The target is a helix-turn-helix protein from an unclassified Pedobacter.

Target sequence: MDAKRIVAGNVKKYRLALGLSLRKFATISDCELSQITRIENGEVNTTVNTIFKLANALGIKPAQLLEE

Starting antibody Fv, numbered sequentially along each chain: VH: EVQLLESGGGLVQPGGSLRLSCAVSGIPASKLVINWVRQAPGKGLEWIGIISTINDTDYATWAKGRFTISRDNSKNTVYLQMNSLRAEDTAVYYCARARIGVRDSLVIDLWGQGTLVTVSS VL: DIQMTQSPSSVSASVGDRVTITCQSSPSSPHLTVSWYQQKPGKAPKLLIYEADTLESGVPSRFSGSGSGTDFTLTISSLQPEDFATYYCGGSLSLDNITTFGGGTKVEIK

The two are predicted to dock like this:
């Protein structure tokens, strides 16, 4: 499983656990909706800064987005 | 063992307000994603809105501005505040839990028994 | 907003019949998921099928779901006396957490 798919799966898992829509998650993470949808589809080589930004919005540690 | 029980329905005059309760048992309400759905007598199901575990809400377009969903975790209860009620708001009101499905979607899987709201002079 | 057009509005059938109910979404979306619910008079709805084709635990295998894109189907392979009820599809859109129900299909004994 490559890094893009690991991040995609974890972002989706934690977002759904909160019950957030894609649009609301984009807003609270200060990301474009299209960026969030592509990240969750495993289409993005997400930068370290973006990983930290997403984790902060989810209320988790950045490392949790990288766990298999 | 998770159960949802609606209450607070009754007769209310047009223009009035009513707050419905969804009492949660078997799990902390703080862990639940809750929807509200209504059904007018003899009619179909109509979605009202949803509240996340972090109290973020989304509503049907027709409900925005008149209906508000909130949560009080200390009372293990989710609320639906209804304002400026009209005759067409007469319905059975359900709260319903969503869970994560096997393909990672939110799925409404557990419903309460409903509470009747009648808006009449 | 998404619309869910359900048909037929009612069906009269005999025990043992195959019953097919359809739901059509508008517009189409890759972010749409469809569930099917059964409701008996005076009772809350009960989940039968979620994510188009996944059977909910405890639901008899005579119920099945299929479909993708805009067209979704609930099938009861051999109607039983306890299956006389009203059935609803529900479409949920993950972009905005919006859910919309179809108009319902009442299944009645012939």
């Amino acid at each position: 499983m490559d890094a893009k798919r690991i991040v995609a799966g974890n972002v989706k898992k934690y977002r759904l656990a909160l019950g957030l829509s894609l649009r609301k998650f984009a807003t609270i993470s200060d990301c474009e909706l299209s960026q969030i949808t592509r990240i969750e589809n495993g289409e993005v080589n997400t930068t370290v800064n973006t990983i930290f930004k997403l984790a902060n919005a989810l209320g988790i540690k950045p490392a949790q987005l990288l766990e298999e | 063992e998770v159960q949802l029980l609606e209450s607070g329905g009754g007769l209310v005059q047009p223009g009035g307000s009513l707050r419905l309760s969804c009492a949660v048992s078997g799990i902390p309400a703080s862990k639940l994603v809750i929807n509200w759905v209504r059904q007018a007598p003899g009619k179909g199901l109509e979605w009202i809105g949803i509240i996340s575990t972090i109290n973020d809400t989304d509503y049907a377009t027709w409900a925005k501005g008149r209906f508000t969903i909130s949560r009080d975790n200390s009372k293990n209860t989710v609320y639906l505040q209804m304002n400026s009620l009209r005759a067409e708001d007469t319905a059975v009101y359900y709260c319903a839990r969503a869970r994560i499905g096997v393909r990672d979607s939110l799925v409404i899987d557990l419903w309460g028994q409903g509470t009747l709201v009648t808006v009449s002079s | 907003d998404i619309q869910m057009t359900q048909s037929p509005s009612s069906v009269s059938a005999s025990v043992g019949d195959r019953v097919t109910i359809t739901c059509q979404s508008s517009p189409s979306s890759p972010h749409l998921t469809v569930s099917w619910y059964q409701q008996k008079p005076g009772k809350a709805p009960k989940l039968l099928i979620y994510e188009a084709d996944t059977l909910e635990s405890g639901v008899p295998s005579r119920f099945s779901g299929s479909g993708s894109g805009t067209d979704f189907t609930l099938t009861i392979s051999s109607l039983q006396p306890e299956d006389f009820a009203t059935y609803y599809c529900g479409g949920s859109l993950s972009l905005d957490n919006i859910t919309t129900f179809g108009g319902g299909t009442k299944v009645e004994i012939k």

Every structure and binding outcome here is a computed prediction, not an assay result.

Heavy-chain S52 rests against target G19, while heavy-chain T53 touches target L18 and hydrogen-bonds to its backbone. Does the heavy-chain S52->D + T53->N variant retain less predicted affinity than the template, meaning the best design so far?

Prediction: Yes, it retains far less, so the starting design remains the template. No reliable binding pose emerges, and this pair alone cannot tell us which CDR-H2 edit is responsible.

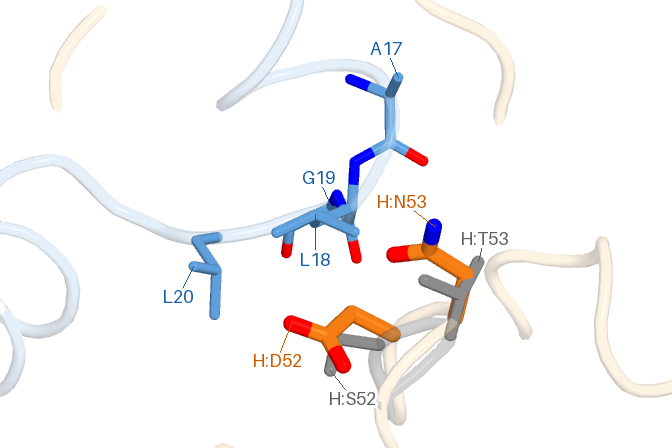
Heavy-chain S52->D + T53->N overlaid on the template's pose, with old side chains gray, new ones orange, and target A17, L18, G19 and L20 blue. The close-ups each come from a single predicted structure, whose polar contacts are dashed; some don't hold up in repeat predictions, and the text doesn't count them.

Heavy-chain N55, also in CDR-H2, makes no lasting contact with the target. Which direction does predicted binding move with N55->D?

Prediction: Nowhere; it stays about flat, and the edit is not kept. The aspartate also stays clear of the target, which probably leaves its charge with little to do.

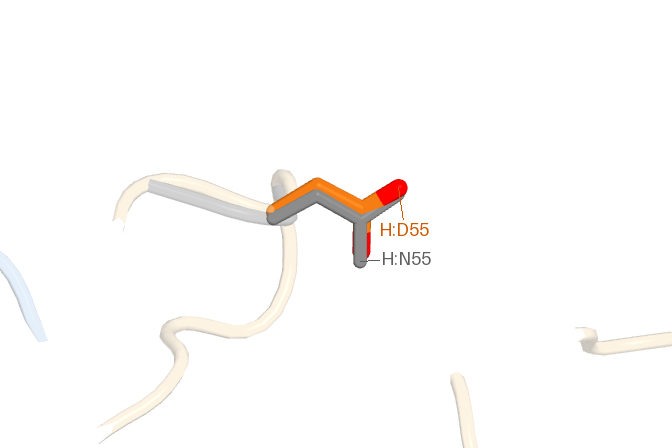
Heavy-chain N55->D, with no target residue near enough to show.

In CDR-H3, heavy-chain L106 lies against G19 in a target loop. True or false: L106->N would boost predicted affinity.

Prediction: False; affinity falls sharply, and leucine stays. Asparagine has no stable target contact, and heavy-chain D104 comes off target K12, although the light-chain L95 backbone gains a hydrogen bond to target S21. A polar amide is probably a poor substitute for leucine's nonpolar surface.

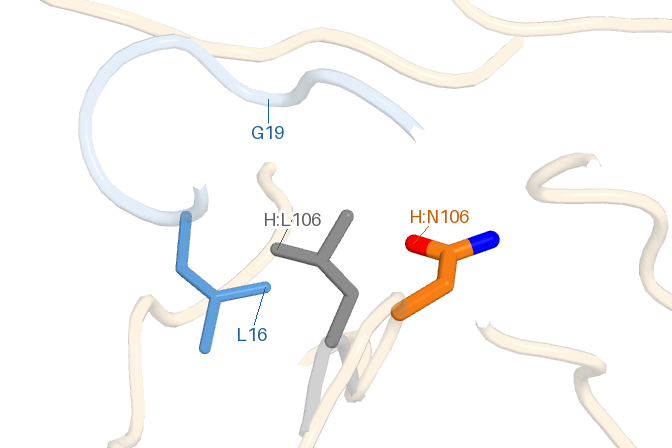
Heavy-chain L106->N beside target L16 and G19.

Heavy-chain D56 touches target L20 and forms a salt bridge with target K24, while heavy-chain L106 meets target G19. So if we introduce D56->G + L106->F, does modelled binding go down?

Prediction: Yes, it drops steeply, and neither edit is kept. The variant has no dependable pose. Glycine may loosen CDR-H2, or phenylalanine may crowd the target loop, but the effects cannot be separated.

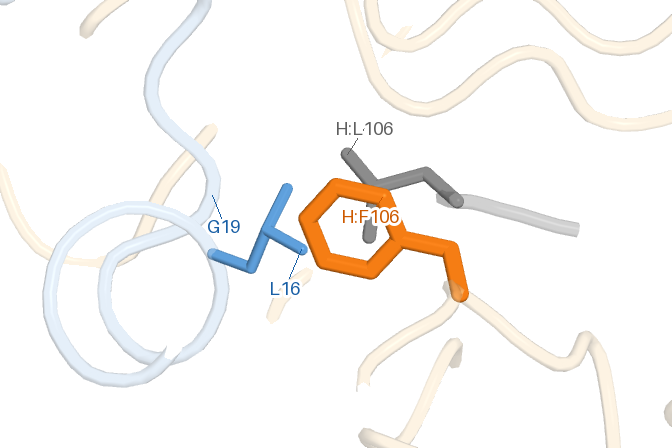
Heavy-chain L106->F beside target L16 and G19.

Light-chain D96, in CDR-L3, only grazes target S21 and R23, whereas heavy-chain D56 sits against target L20 and K24. Does heavy-chain D56->Q + light-chain D96->E do anything to predicted binding at all?

Prediction: Yes, it weakens it greatly, and the template stands. The antibody cannot be placed with confidence. Both edits lengthen a side chain, so crowding at either site is possible.

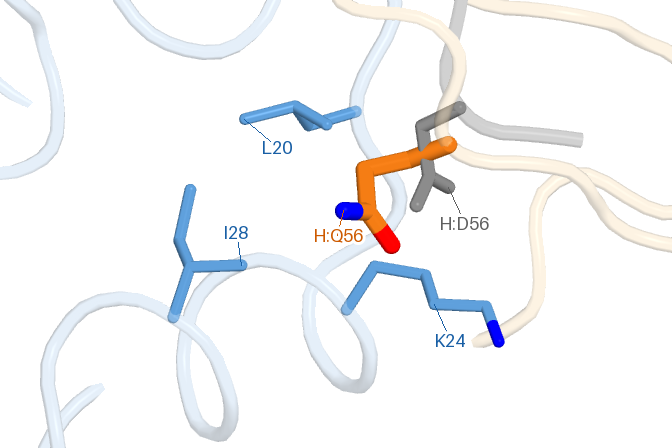
Heavy-chain D56->Q with target L20, K24 and I28.

Heavy-chain S52 puts a small side chain against target G19. Does the variant with S52->D alone retain less predicted affinity than the template?

Prediction: Yes, much less, so serine stays. Aspartate still touches target G19, but heavy-chain D56 loses its contact with target L20. A carboxylate may be hard to accommodate so near the target backbone and other CDR-H2 acids. This edit could be enough to explain the earlier loss with heavy-chain S52->D + T53->N.

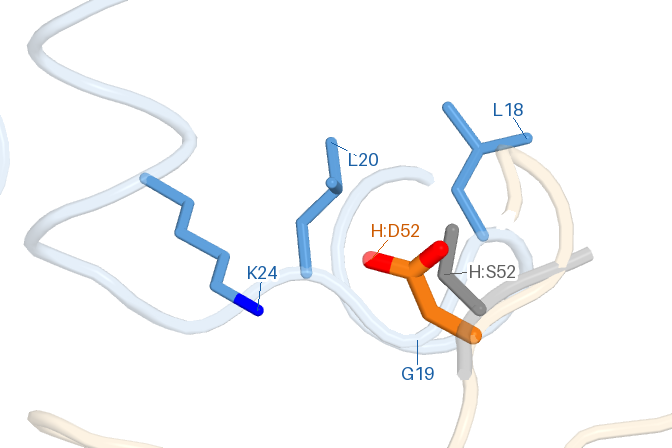
Heavy-chain S52->D with target L18, G19, L20 and K24.

Heavy-chain L106 reaches target G19 with a branched, nonpolar side chain. Which direction does computed binding move with L106->A?

Prediction: Downward, by a long way, and the edit is dropped. Alanine loses hold of the target, despite gains elsewhere: heavy-chain I100 meets target A17, and the light-chain L95 backbone hydrogen-bonds to target S21. Being nonpolar seems insufficient without leucine's reach.

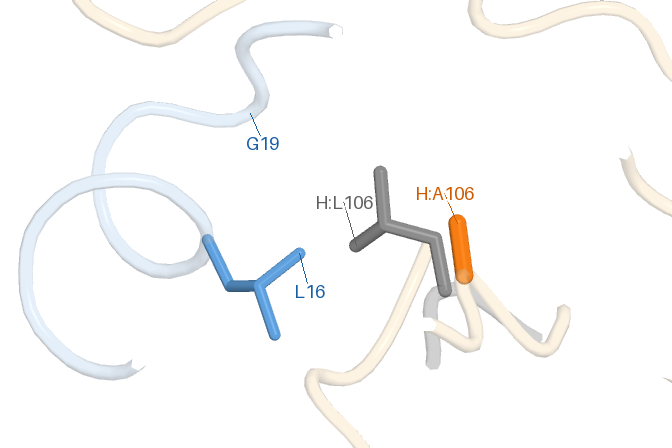
Heavy-chain L106->A beside target L16 and G19.

Light-chain L95 nestles against target L22 and L33 and shares a backbone hydrogen bond with target R23; light-chain D96 brushes target S21 and R23. True or false: L95->I + D96->I would raise expected affinity.

Prediction: False; affinity goes far down, and both edits are discarded. There is no trustworthy pose to inspect. Two side chains that branch next to the backbone might distort CDR-L3, though neither can be blamed individually.

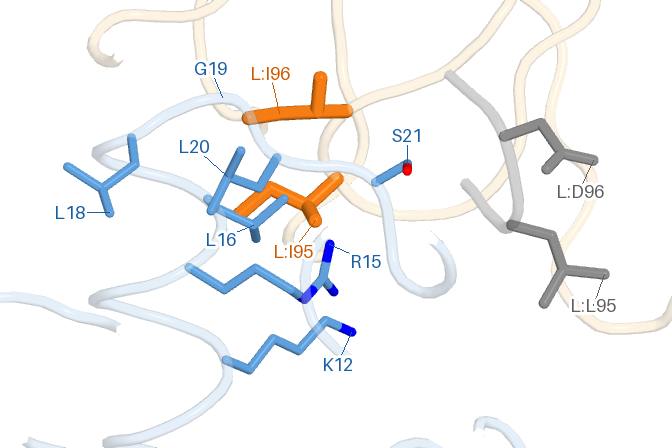
Light-chain L95->I + D96->I overlaid on the template's pose, with target residues including L16, G19, L20 and S21.

Heavy-chain I100, in CDR-H3, leans on L16 in a target helix. If we introduce I100->Y, does predicted binding go down?

Prediction: Yes, it drops heavily, and isoleucine stays. No convincing complex forms in the prediction. The larger ring may not fit where an aliphatic side chain met the target's leucine.

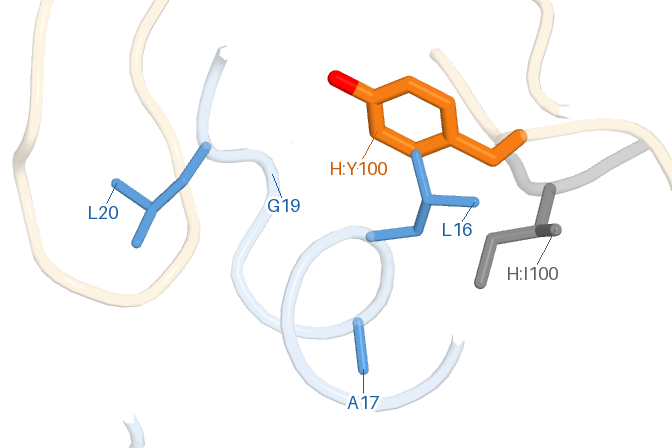
Heavy-chain I100->Y overlaid on the template's pose, with target L16, A17, G19 and L20.

Heavy-chain V33, in CDR-H1, also presses against target G19. Does V33->A do anything to modelled binding?

Prediction: Yes, it weakens it, so the template keeps valine. Alanine only skims target G19, while heavy-chain I100 and L106 pick up target A17 and L16, respectively. Glycine has no side chain to offer, so the antibody probably has to supply the bulk that closes this gap.

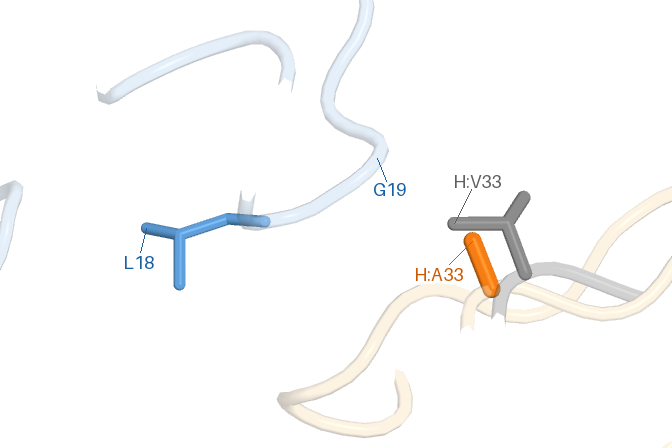
Heavy-chain V33->A beside target L18 and G19.

The light-chain L95 side chain meets two helical target leucines, L22 and L33. Does the L95->W variant retain less computed affinity than the template?

Prediction: Yes, it retains less and is set aside. Tryptophan keeps the backbone hydrogen bond with target R23 and adds one to target S21, but loses both leucine contacts. Nonpolar fit appears to be worth more here than the extra bond.

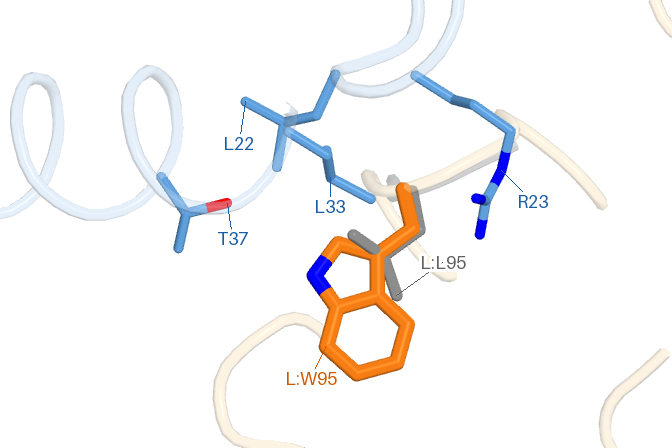
Light-chain L95->W with target L22, R23, L33 and T37.

Heavy-chain D104 touches target K12, and light-chain H31, in CDR-L1, lies against target L22 and T37. Which way does predicted binding move with heavy-chain D104->G + light-chain H31->Y?

Prediction: Neither way; it stays roughly flat, and the template is unchanged. Tyrosine keeps histidine's contacts, while glycine only brushes target K12 and L16. Both edits may be tolerated, or one may offset the other.

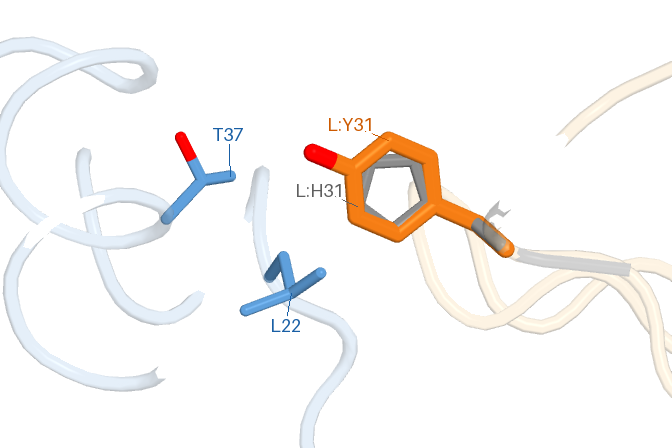
Light-chain H31->Y beside target L22 and T37.

Heavy-chain D56 combines contact with target L20 and a salt bridge to target K24. True or false: D56->N would boost modelled affinity.

Prediction: False; affinity stays about level, and the edit is not adopted. Asparagine loses target K24 but keeps L20, and heavy-chain I54 gains contact with target L18. This salt bridge seems dispensable when the side chain's shape is preserved, perhaps because heavy-chain D58 pairs with the same lysine.

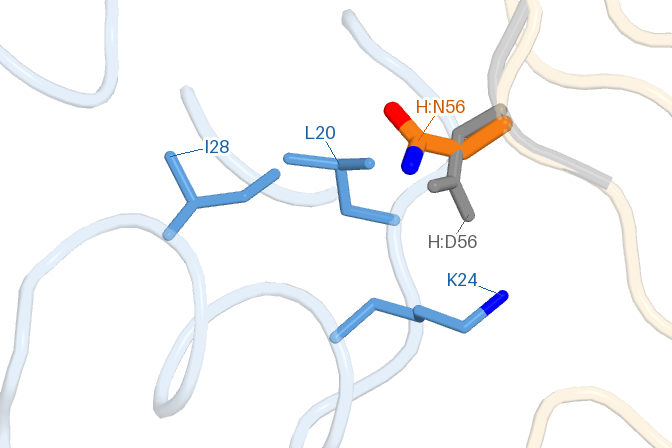
Heavy-chain D56->N with target L20, K24 and I28.

Heavy-chain D58 forms its own salt bridge with target K24, and light-chain S94 bonds backbone to backbone with target L22. So with heavy-chain D58->Y + light-chain S94->L, does predicted binding go down?

Prediction: Yes, it plunges, and neither edit survives. The pose is too uncertain to read. Losing the charge pair or adding bulk in CDR-L3 could each be the cause.

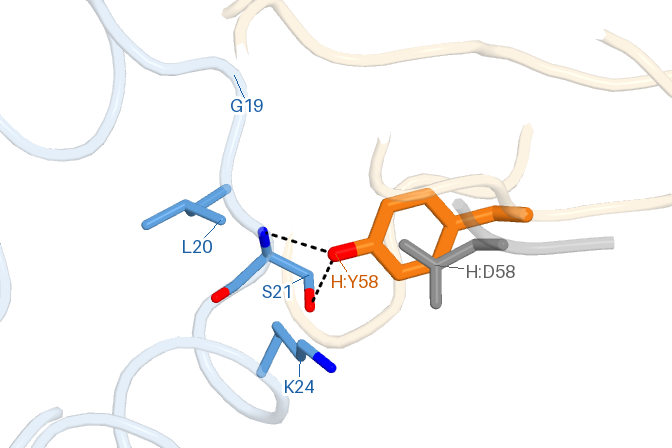
Heavy-chain D58->Y with target G19, L20, S21 and K24.

Heavy-chain L106, against target G19, differs from isoleucine only in where it branches. Does L106->I do anything to computed binding at all?

Prediction: Yes, it weakens it severely, and leucine stays. Isoleucine makes no lasting target contact. Heavy-chain D104 trades target K12 for a salt bridge with R15, and the heavy-chain V102 backbone bonds to that lysine instead. Light-chain S94 loses its bond to target L22, and light-chain L95 leaves target L33. Leucine's particular shape may help seat both chains.

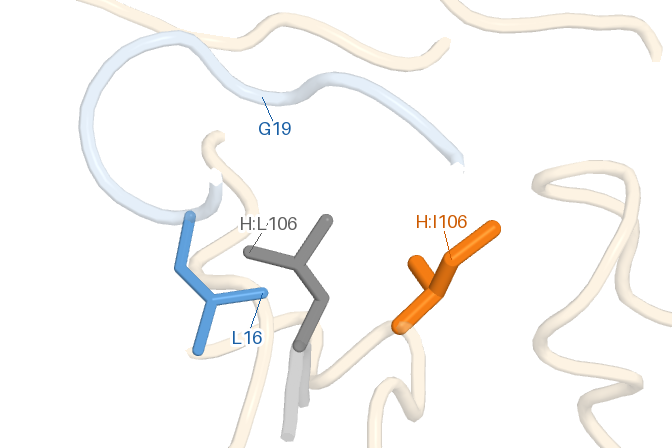
Heavy-chain L106->I beside target L16 and G19.

Light-chain S94 holds target L22 through a backbone hydrogen bond, which does not use the serine hydroxyl. Does the S94->A variant retain less predicted affinity than the template?

Prediction: No, it holds more and becomes the new template. Alanine keeps the bond and also settles against target L22, while heavy-chain I100 and L106 gain target A17 and L16. Those heavy-chain contacts also appeared in losing variants, so the likelier explanation is that a methyl group suits the target leucine better than a polar side chain does.

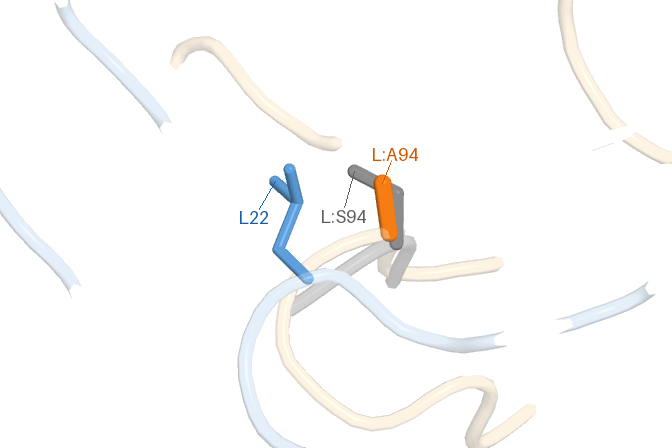
Light-chain S94->A beside target L22.

Light-chain S92 and L93 sit in CDR-L3 without consistently touching the target. With light-chain A94 in place, which direction does predicted binding move with S92->L + L93->D?

Prediction: Upward, and both edits join the template. Neither new residue makes a stable target contact. Light-chain L95 shifts from target L22 to R23, and the heavy-chain D104 backbone gains a hydrogen bond to target K12. The pair may reshape the loop, or the added negative charge may suit this basic target, but the contacts do not settle the cause or single out either edit.

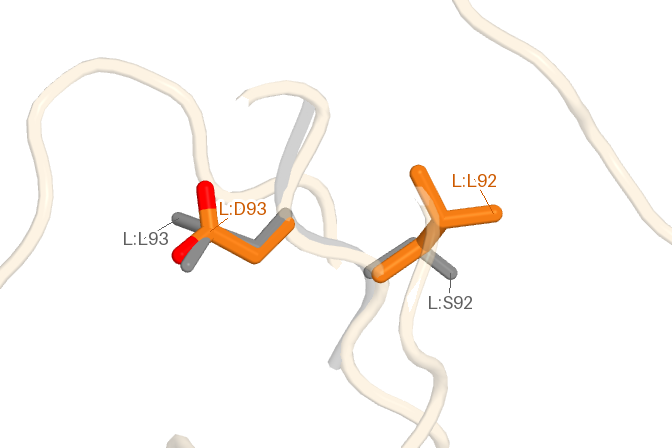
Light-chain S92->L + L93->D, with no target residue near enough to show.

The best design overall carries light-chain S92->L + L93->D + S94->A and an unchanged heavy chain. Its interface is confidently modelled, and it is predicted to bind far better than the starting design.

Final sequence: VH: EVQLLESGGGLVQPGGSLRLSCAVSGIPASKLVINWVRQAPGKGLEWIGIISTINDTDYATWAKGRFTISRDNSKNTVYLQMNSLRAEDTAVYYCARARIGVRDSLVIDLWGQGTLVTVSS VL: DIQMTQSPSSVSASVGDRVTITCQSSPSSPHLTVSWYQQKPGKAPKLLIYEADTLESGVPSRFSGSGSGTDFTLTISSLQPEDFATYYCGGLDALDNITTFGGGTKVEIK

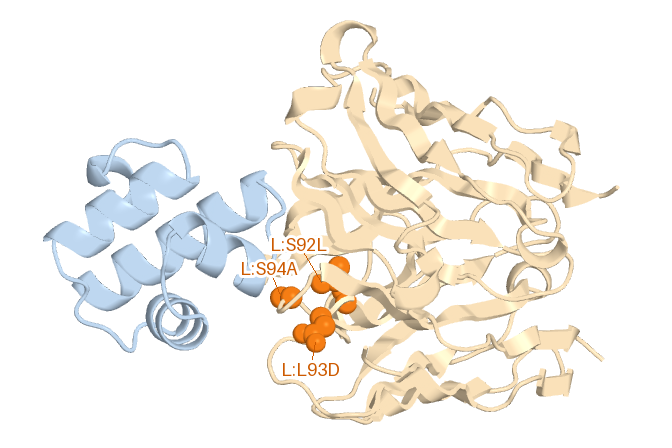
The whole final complex, with the target pale blue, the antibody pale orange and the changed side chains as orange spheres.

So what does this target want? The predictions favor a close fit around its G19, L20 and S21 loop. That means valine rather than alanine at heavy-chain 33, a small neutral serine at heavy-chain 52, and nonpolar heavy-chain I54 against target L20. Heavy-chain T53 and light-chain N97 supply hydrogen bonds to the target backbone. In the final model, heavy-chain I100 and L106 cover target L16, and heavy-chain D58 pairs with target K24. The charge on heavy-chain D56 looks optional.

In the light chain, the predictions favor a small nonpolar alanine at 94, leucine at 95 reaching target L33, and L92 with D93 as a pair, with the backbone bonds to target L22 and R23 preserved. They argue against tryptophan at light-chain 95, aspartate at heavy-chain 52, tyrosine at heavy-chain 100, and replacing heavy-chain L106, where even isoleucine carries a large predicted cost.